User: The target is an ABC transporter ATPase from Flammeovirga: MKSINQLPDSSRIWIYQSNRAFTSEEQKSITSLLEQFISTWNAHGSELDASFSIEKGQFIVITVDEGVHAASGCSIDKSVGVIRSIESSLNVSLFERTTVAYLNEEDKVATFKMNEAKNMVSEGQLKPSTLIFDNTIQTLGDFRARWIVEASNSWLKRYFKITA

The starting design is an 87-residue minibinder: MASEDLRELLRRIRRQLDRFLESRNLGDSLPLVRALYILAEFLPDDDDDREIVLELIELIERFEENGDRELRRRIERLMRRIEERVR

The predicted pose of the binder on its target:
């Protein structure tokens, strides 16, 4: 299995944000499970050129170089099934939809609900320089370049009173 | 007047929607729904377009579970309405 660093920028990705940090033991369990899954992961009998990473102790990233073999709907369903099994075994949520992650003043992952953004800014918990995670990206190139961005360079910039 | 940031978000949403409509899986719906919730935050709480975005999210989640042809058509219709309002 290749390292995620060896895959091209055009590779497809999926990002799963946990509602809490994984312990070191939990990260070892996730790593073992994903290594086993990826070693047999295929589409239509063709092995997928895939990798994964655990980022910031709280995000699971799965990636496929579809220039080698494209993932099928069935193969993607199997990867989602592995993520669901991680949810069950660790008692975590990995399919968040409205929870935005950022790095707090202690450089740790913290979260807020999207509808709380204005209050977070007005209360001083989000500043223009606060690093925010953009989980809407779809390529490894975007992951390398702009998964983590300053709030002033994100959709949150509207709350910092920048005049149009 | 729609900003370029809003137009770029909508282009991302359109690409994500087209992918999801092919695959119908949670891995593709997750970034799409995240982007749609961000789009809803661009709109005032009392705006009819915000309600359309929220309805679109609900239909996407139902289509994920049940790939009904009528749900697909409703999703496409709502997405086109949102895209037209931004132009």
């Amino acid at each position: 299995m290749k390292s995620i660093n060896q895959l091209p920028d055009s590779s497809r990705i999926w990002i799963y944000q946990s509602n809490r940090a994984f312990t070191s033991e939990e990260q070892k369990s996730i790593t073992s499970l994903l290594e086993q899954f990826i070693s047999t992961w295929n589409a239509h009998g063709s092995e997928l050129d895939a990798s994964f990473s655990i980022e910031k102790g709280q995000f699971i990233v799965i990636t496929v170089d579809e220039g080698v073999h494209a993932a099928s709907g069935c193969s993607i369903d199997k990867s989602v099934g592995v993520i669901r099994s991680i949810e069950s075994s660790l008692n975590v949520s990995l399919f968040e939809r409205t929870t935005v992650a950022y790095l707090n003043e202690e450089d740790k992952v913290a979260t807020f609900k999207m509808n709380e953004a204005k209050n977070m800014v007005s209360e001083g918990q989000l500043k223009p320089s606060t690093l925010i995670f953009d989980n809407t990206i779809q390529t490894l190139g975007d992951f390398r370049a702009r998964w983590i961005v300053e709030a002033s360079n994100s959709w949150l910039k509207r709350y910092f009173k920048i005049t149009a | 007047m729609a900003s370029e940031d809003l137009r770029e978000l909508l282009r991302r949403i359109r690409r994500q929607l087209d992918r999801f409509l092919e695959s119908r899986n949670l891995g593709d719906s997750l970034p799409l729904v995240r982007a749609l919730y961000i789009l809803a935050e661009f709109l005032p709480d009392d705006d009819d377009d915000r309600e359309i975005v929220l309805e679109l999210i609900e239909l996407i989640e139902r289509f994920e579970e049940n790939g009904d042809r009528e749900l697909r058509r409703r999703i496409e219709r709502l997405m086109r309405r949102i895209e037209e309002r931004v132009r």

What does the site look like?

Expert: The binder's second helix lies across the target, from Val80 and Phe95, past Arg97, to Met114 and Trp155. Its first helix reaches target Asp134, Thr136 and Gln138, and its third offers glutamates to target Arg97. Every structure and binding outcome here is computed; none is measured.

User: Is the V33R, E64K mutant a stronger or weaker binder than the start?

Expert: Far weaker, by prediction. Binder Val33 rests against target Arg97, and binder Glu64 forms a salt bridge with it. The new Arg33 puts a positive charge beside that arginine, while Lys64 makes no lasting contact. Repulsion and the lost bridge could both contribute. The start remains the incumbent.

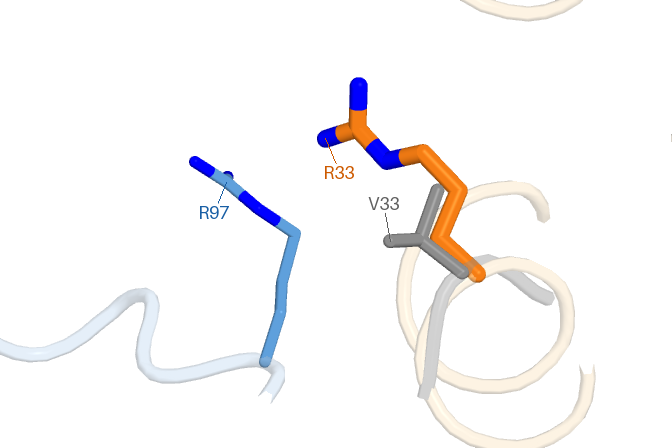
V33R beside target Arg97, with the old side chain gray, the new one orange and the target's residues blue. Dashes in these pictures mark polar contacts in a single prediction; a bond that most other predictions lack is treated as absent in the text.

User: Tell me if E41Q with I52D compromises binding.

Expert: No, predicted binding is intact, though no better, so the incumbent stays. Binder Gln41 keeps the glutamate's contact with target Trp155 and its backbone hydrogen bond to Arg158, but lets go of Met114 and Asn115. Binder position 52 has no stable contact with the target either way.

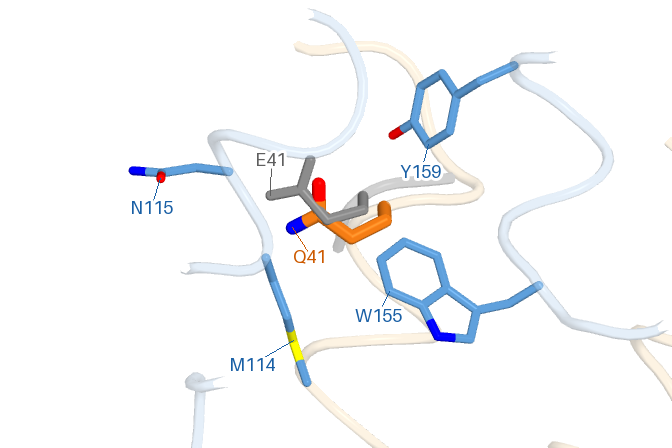
E41Q with target Met114, Asn115, Trp155 and Tyr159.

User: Can you tell me whether L30K improves or worsens binding?

Expert: It worsens it in the model and is dropped. Binder Leu30 nestles against target Tyr16, Phe95 and Arg97. Lysine keeps the two aromatic contacts and hydrogen-bonds to the target's Ile15 backbone, but binder Arg34 loses its own bond there. New hydrogen bonds nearby do not compensate, perhaps because a positive charge fits poorly in an aromatic patch beside an arginine.

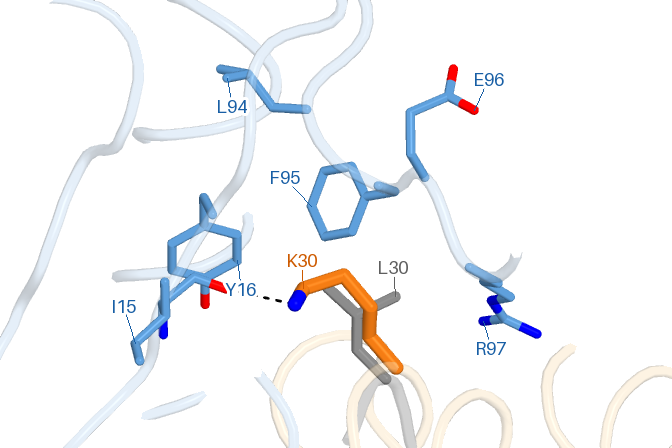
L30K with target Ile15, Tyr16, Phe95 and Arg97.

User: Is R34I stronger or weaker than the incumbent?

Expert: Stronger, as predicted, and it becomes the incumbent. Binder Arg34 hydrogen-bonds to the backbone of target Ile15, Glu96 and Asn135, whereas isoleucine simply sits against target Arg97 and Thr136. Those bonds may not have repaid the cost of burying a charge next to another arginine.

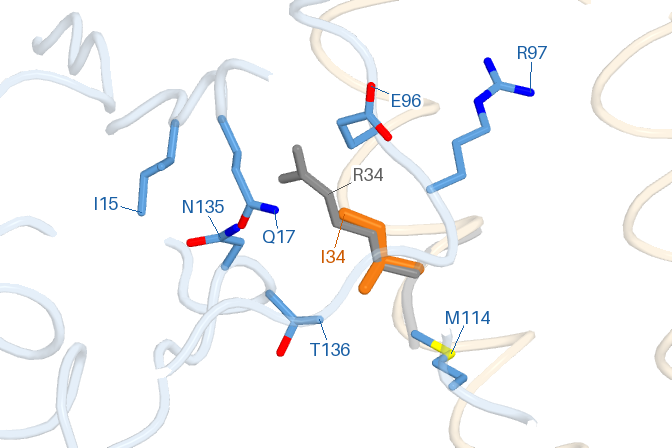
R34I with target Ile15, Glu96, Arg97, Asn135 and Thr136.

User: Tell me if E41Q alone compromises binding now.

Expert: No, modelled binding is about the same, and the mutation is not kept. Binder Gln41 loses a hydrogen bond to target Tyr159 but still meets Met114, Trp155 and Arg158. The negative charge seems dispensable.

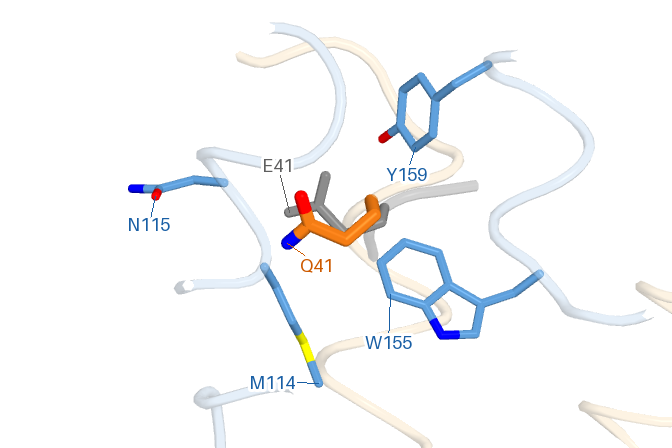
E41Q near target Met114, Asn115, Trp155 and Tyr159.

User: Does N25T together with E41Q improve or worsen binding?

Expert: It improves predicted binding, and both mutations join R34I in the incumbent. In the binder's loop, Asn25 touches only target Ile76, while threonine also reaches Gly73 and Asp77. Binder Gln41 again gives up the bond to target Tyr159. Since E41Q alone is neutral, the gain probably comes from the snugger fit of the small, branched threonine.

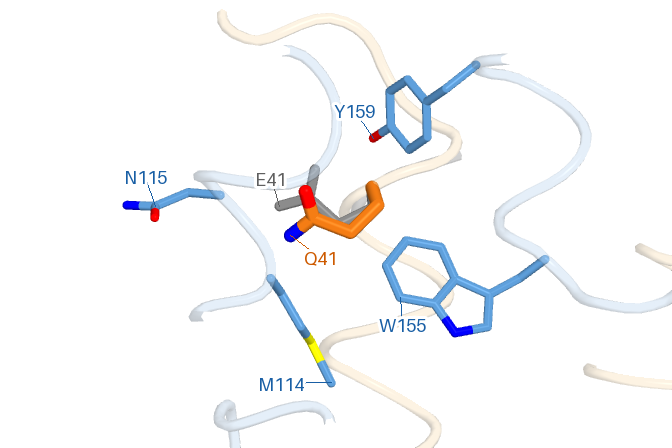
E41Q alongside target Met114, Asn115, Trp155 and Tyr159.

User: Is the R19I, T25L mutant stronger or weaker?

Expert: Weaker in the prediction, so neither is kept. In the binder's first helix, Arg19 leans on target Arg12 despite their like charges; isoleucine only grazes target Gln138. Binder Leu25 retains target Gly73 and Ile76 but loses Asp77. These partly polar surroundings may disfavor greasy side chains, though the two effects cannot be separated.

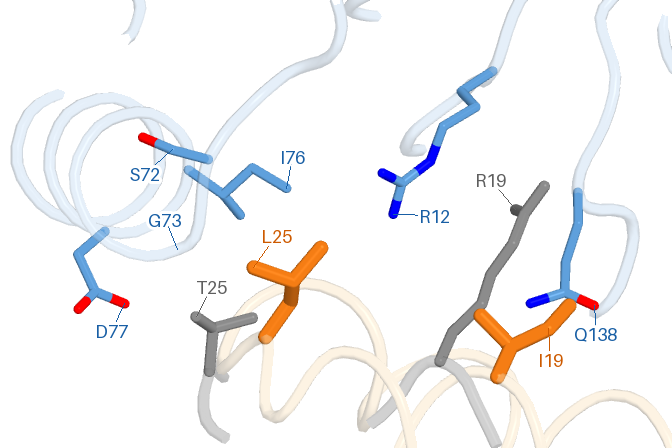
T25L and R19I with target Arg12, Gly73, Ile76, Asp77 and Gln138.

User: Tell me if R12H compromises binding.

Expert: No, binding is expected to hold level, and the incumbent stands. Binder Arg12 forms a salt bridge with target Asp134 and a hydrogen bond with Thr136. Histidine loses the bridge but bonds to both the side chain and backbone of target Thr136 and touches Gln138, which may be an even trade.

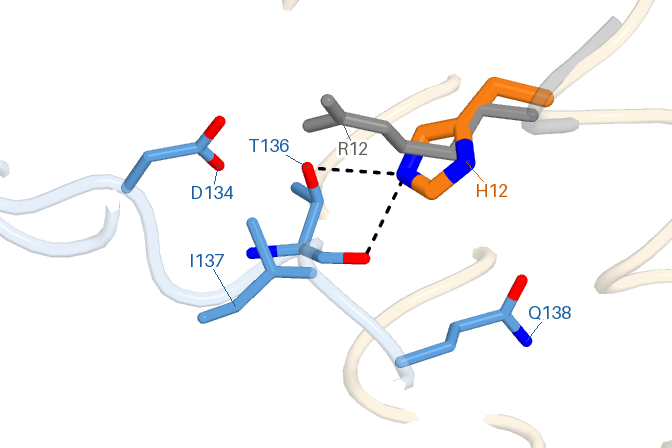
R12H with target Asp134, Thr136, Ile137 and Gln138.

User: Can you tell me whether D28T improves or worsens binding?

Expert: It worsens computed binding, so aspartate stays. Early in the second helix, binder Asp28 makes a salt bridge with target Arg12 and a hydrogen bond with Trp14. Threonine makes neither and merely brushes target Arg12 and Ile76, suggesting that the carboxylate matters.

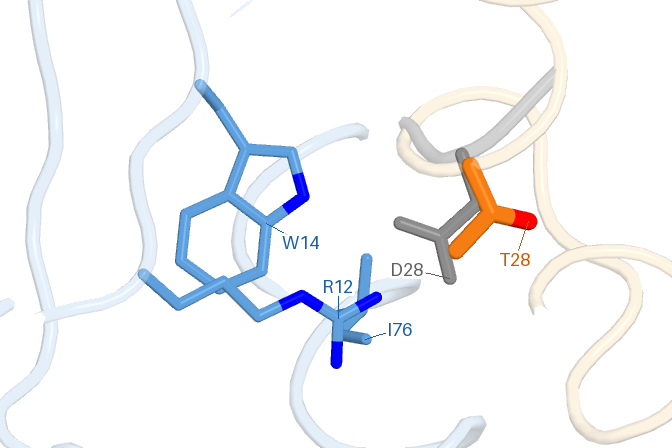
D28T with target Arg12, Trp14 and Ile76.

User: Is R12H with R19Q stronger or weaker than the incumbent?

Expert: Neither; it is predicted to be on par and is not adopted. Binder His12 again gives up target Asp134 while holding Thr136 and Gln138. Binder Gln19 stays against target Arg12 without the like charge and hydrogen-bonds to Gln138, yet the pair brings no net gain.

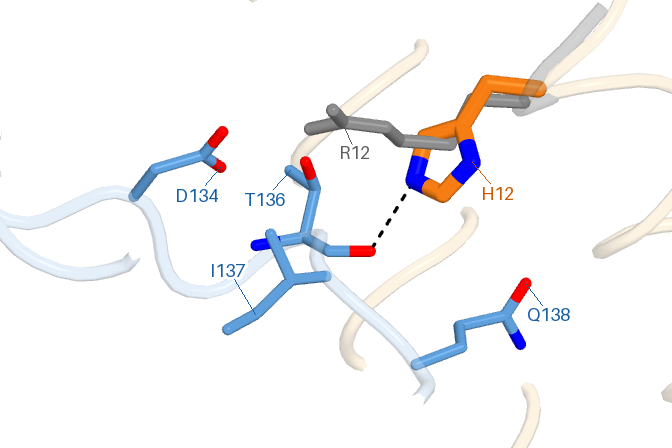
R12H near target Asp134, Thr136, Ile137 and Gln138.

User: Tell me if G27A with L78V compromises binding.

Expert: No, modelled binding is essentially unchanged, as is the incumbent. Binder Gly27 skims target Trp14, Tyr16, Ile76 and Val80, and alanine's methyl group settles against Trp14. Binder position 78, in the fourth helix, makes no sustained target contact with either side chain.

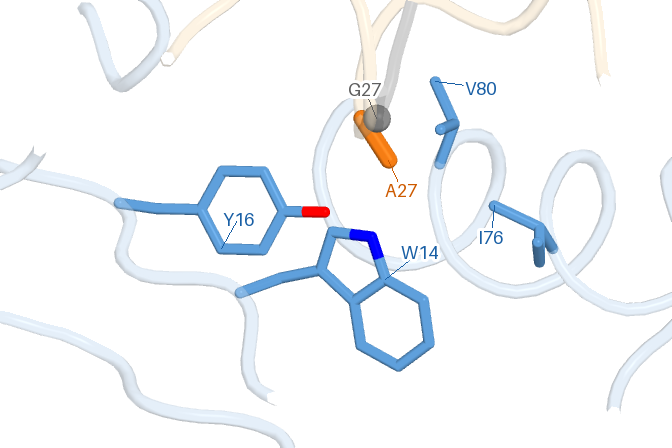
G27A with target Trp14, Tyr16, Ile76 and Val80.

User: Does R19Q with Y37F improve or worsen binding?

Expert: Neither; it looks neutral in the prediction and is set aside. Binder Gln19 again touches target Arg12 and gains a bond to Gln138. Binder Phe37 covers target Arg97, Thr98 and Met114, just as tyrosine does.

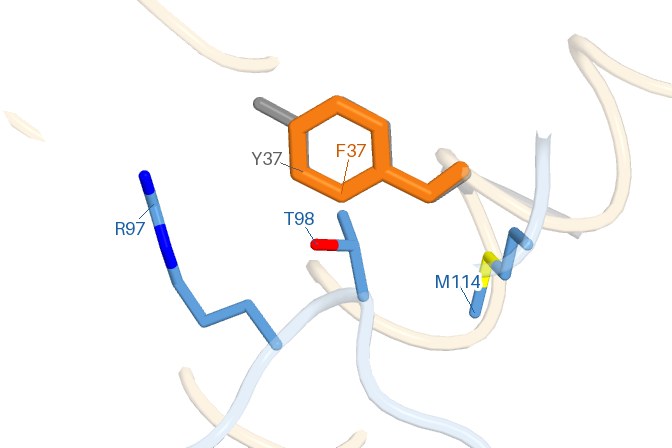
Y37F with target Arg97, Thr98 and Met114.

User: Is the R12W, R19L mutant a stronger or weaker binder?

Expert: Weaker, as computed, so the incumbent stays. Binder Trp12 lies against target Thr136 and Gln138 without arginine's salt bridge or hydrogen bond, and binder Leu19 loses touch with the target. Binder Gln16 also loses its hold on target Thr136 and Gln138. The bulky ring may displace it, but neither mutation is tested alone.

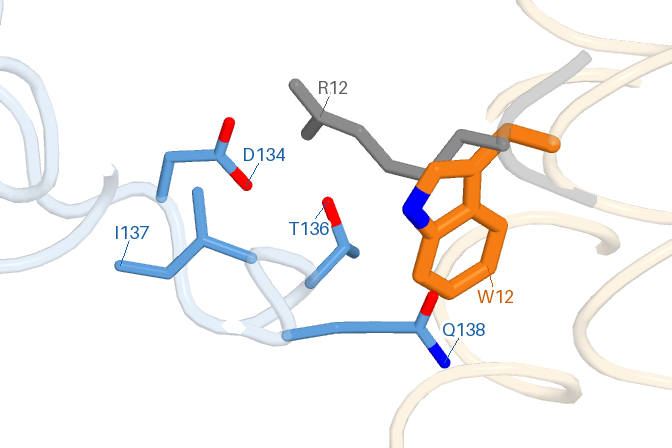
R12W with target Asp134, Thr136, Ile137 and Gln138.

User: Tell me if R19E with P31G compromises binding.

Expert: Yes, predicted binding is compromised, and both are dropped. Binder Glu19 turns the like-charge pairing with target Arg12 into a salt bridge. Binder position 31 only grazes target Asn135 and Thr136 either way, and binder Gln41 slips off target Met114. The contacts explain this poorly; glycine might loosen the second helix, but its effect is not isolated.

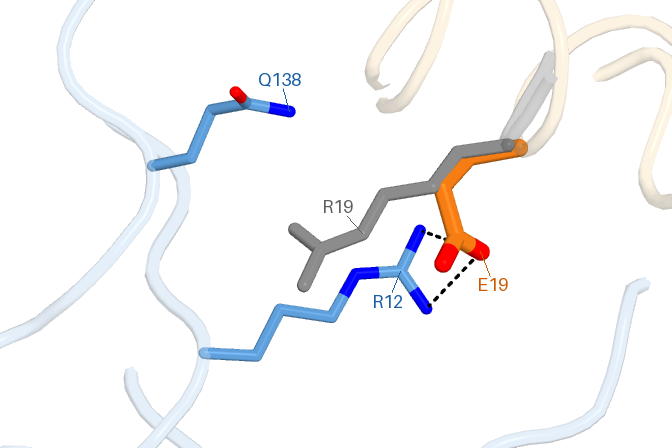
R19E with target Arg12 and Gln138.

User: Can you tell me whether Y37F alone improves or worsens binding?

Expert: Neither; the model finds it neutral, and tyrosine is retained. Both rings meet target Arg97, Thr98 and Met114, so the hydroxyl appears to add little.

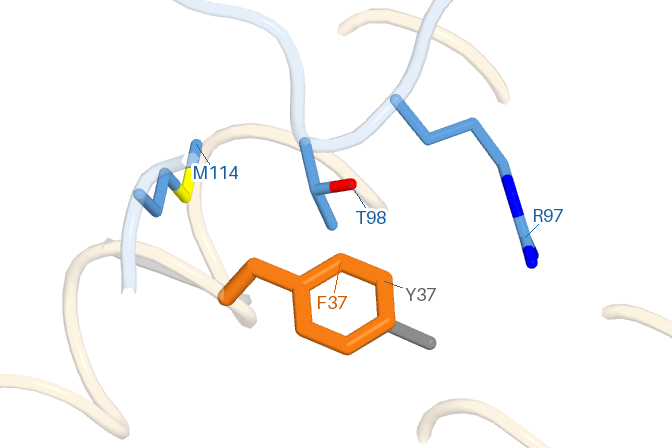
Y37F beside target Arg97, Thr98 and Met114.

User: Which design is best overall?

Expert: The one carrying N25T, R34I and E41Q. It is predicted to bind better than the start, with a confidently modelled interface: MASEDLRELLRRIRRQLDRFLESRTLGDSLPLVIALYILAQFLPDDDDDREIVLELIELIERFEENGDRELRRRIERLMRRIEERVR

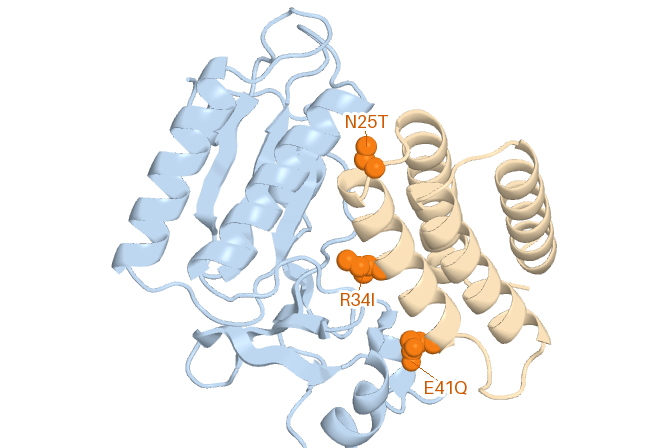
The whole final complex, with the target pale blue, the binder pale orange and the side chains that differ from the start as orange spheres.

User: What does this target want from a binder?

Expert: The predictions favor a largely nonpolar face on the second helix. Binder Leu26 and Leu30 flank target Phe95, binder Val33 and Ile34 meet target Arg97, and binder Ile38 and Phe42 lie against target Trp155. Either tyrosine or phenylalanine serves at binder position 37, and either glutamate or glutamine at 41. Threonine appears to suit loop position 25.

Around that face they favor polar partners, most clearly binder Asp28 for target Arg12 and Trp14. Arginine or histidine at binder position 12 joins Gln16 in bonding to target Thr136, and binder position 19 accepts arginine or glutamine. The salt bridges from binder Asp5 to target Lys157 and binder Glu61 to target Arg97 persist, though no mutant tests them.

Above all, the predictions disfavor positive charge near target Arg97, at binder positions 30, 34 and probably 33. Paired mutants also suggest caution with large hydrophobic side chains at binder positions 12, 19 and 25, and with combining Glu19 and Gly31.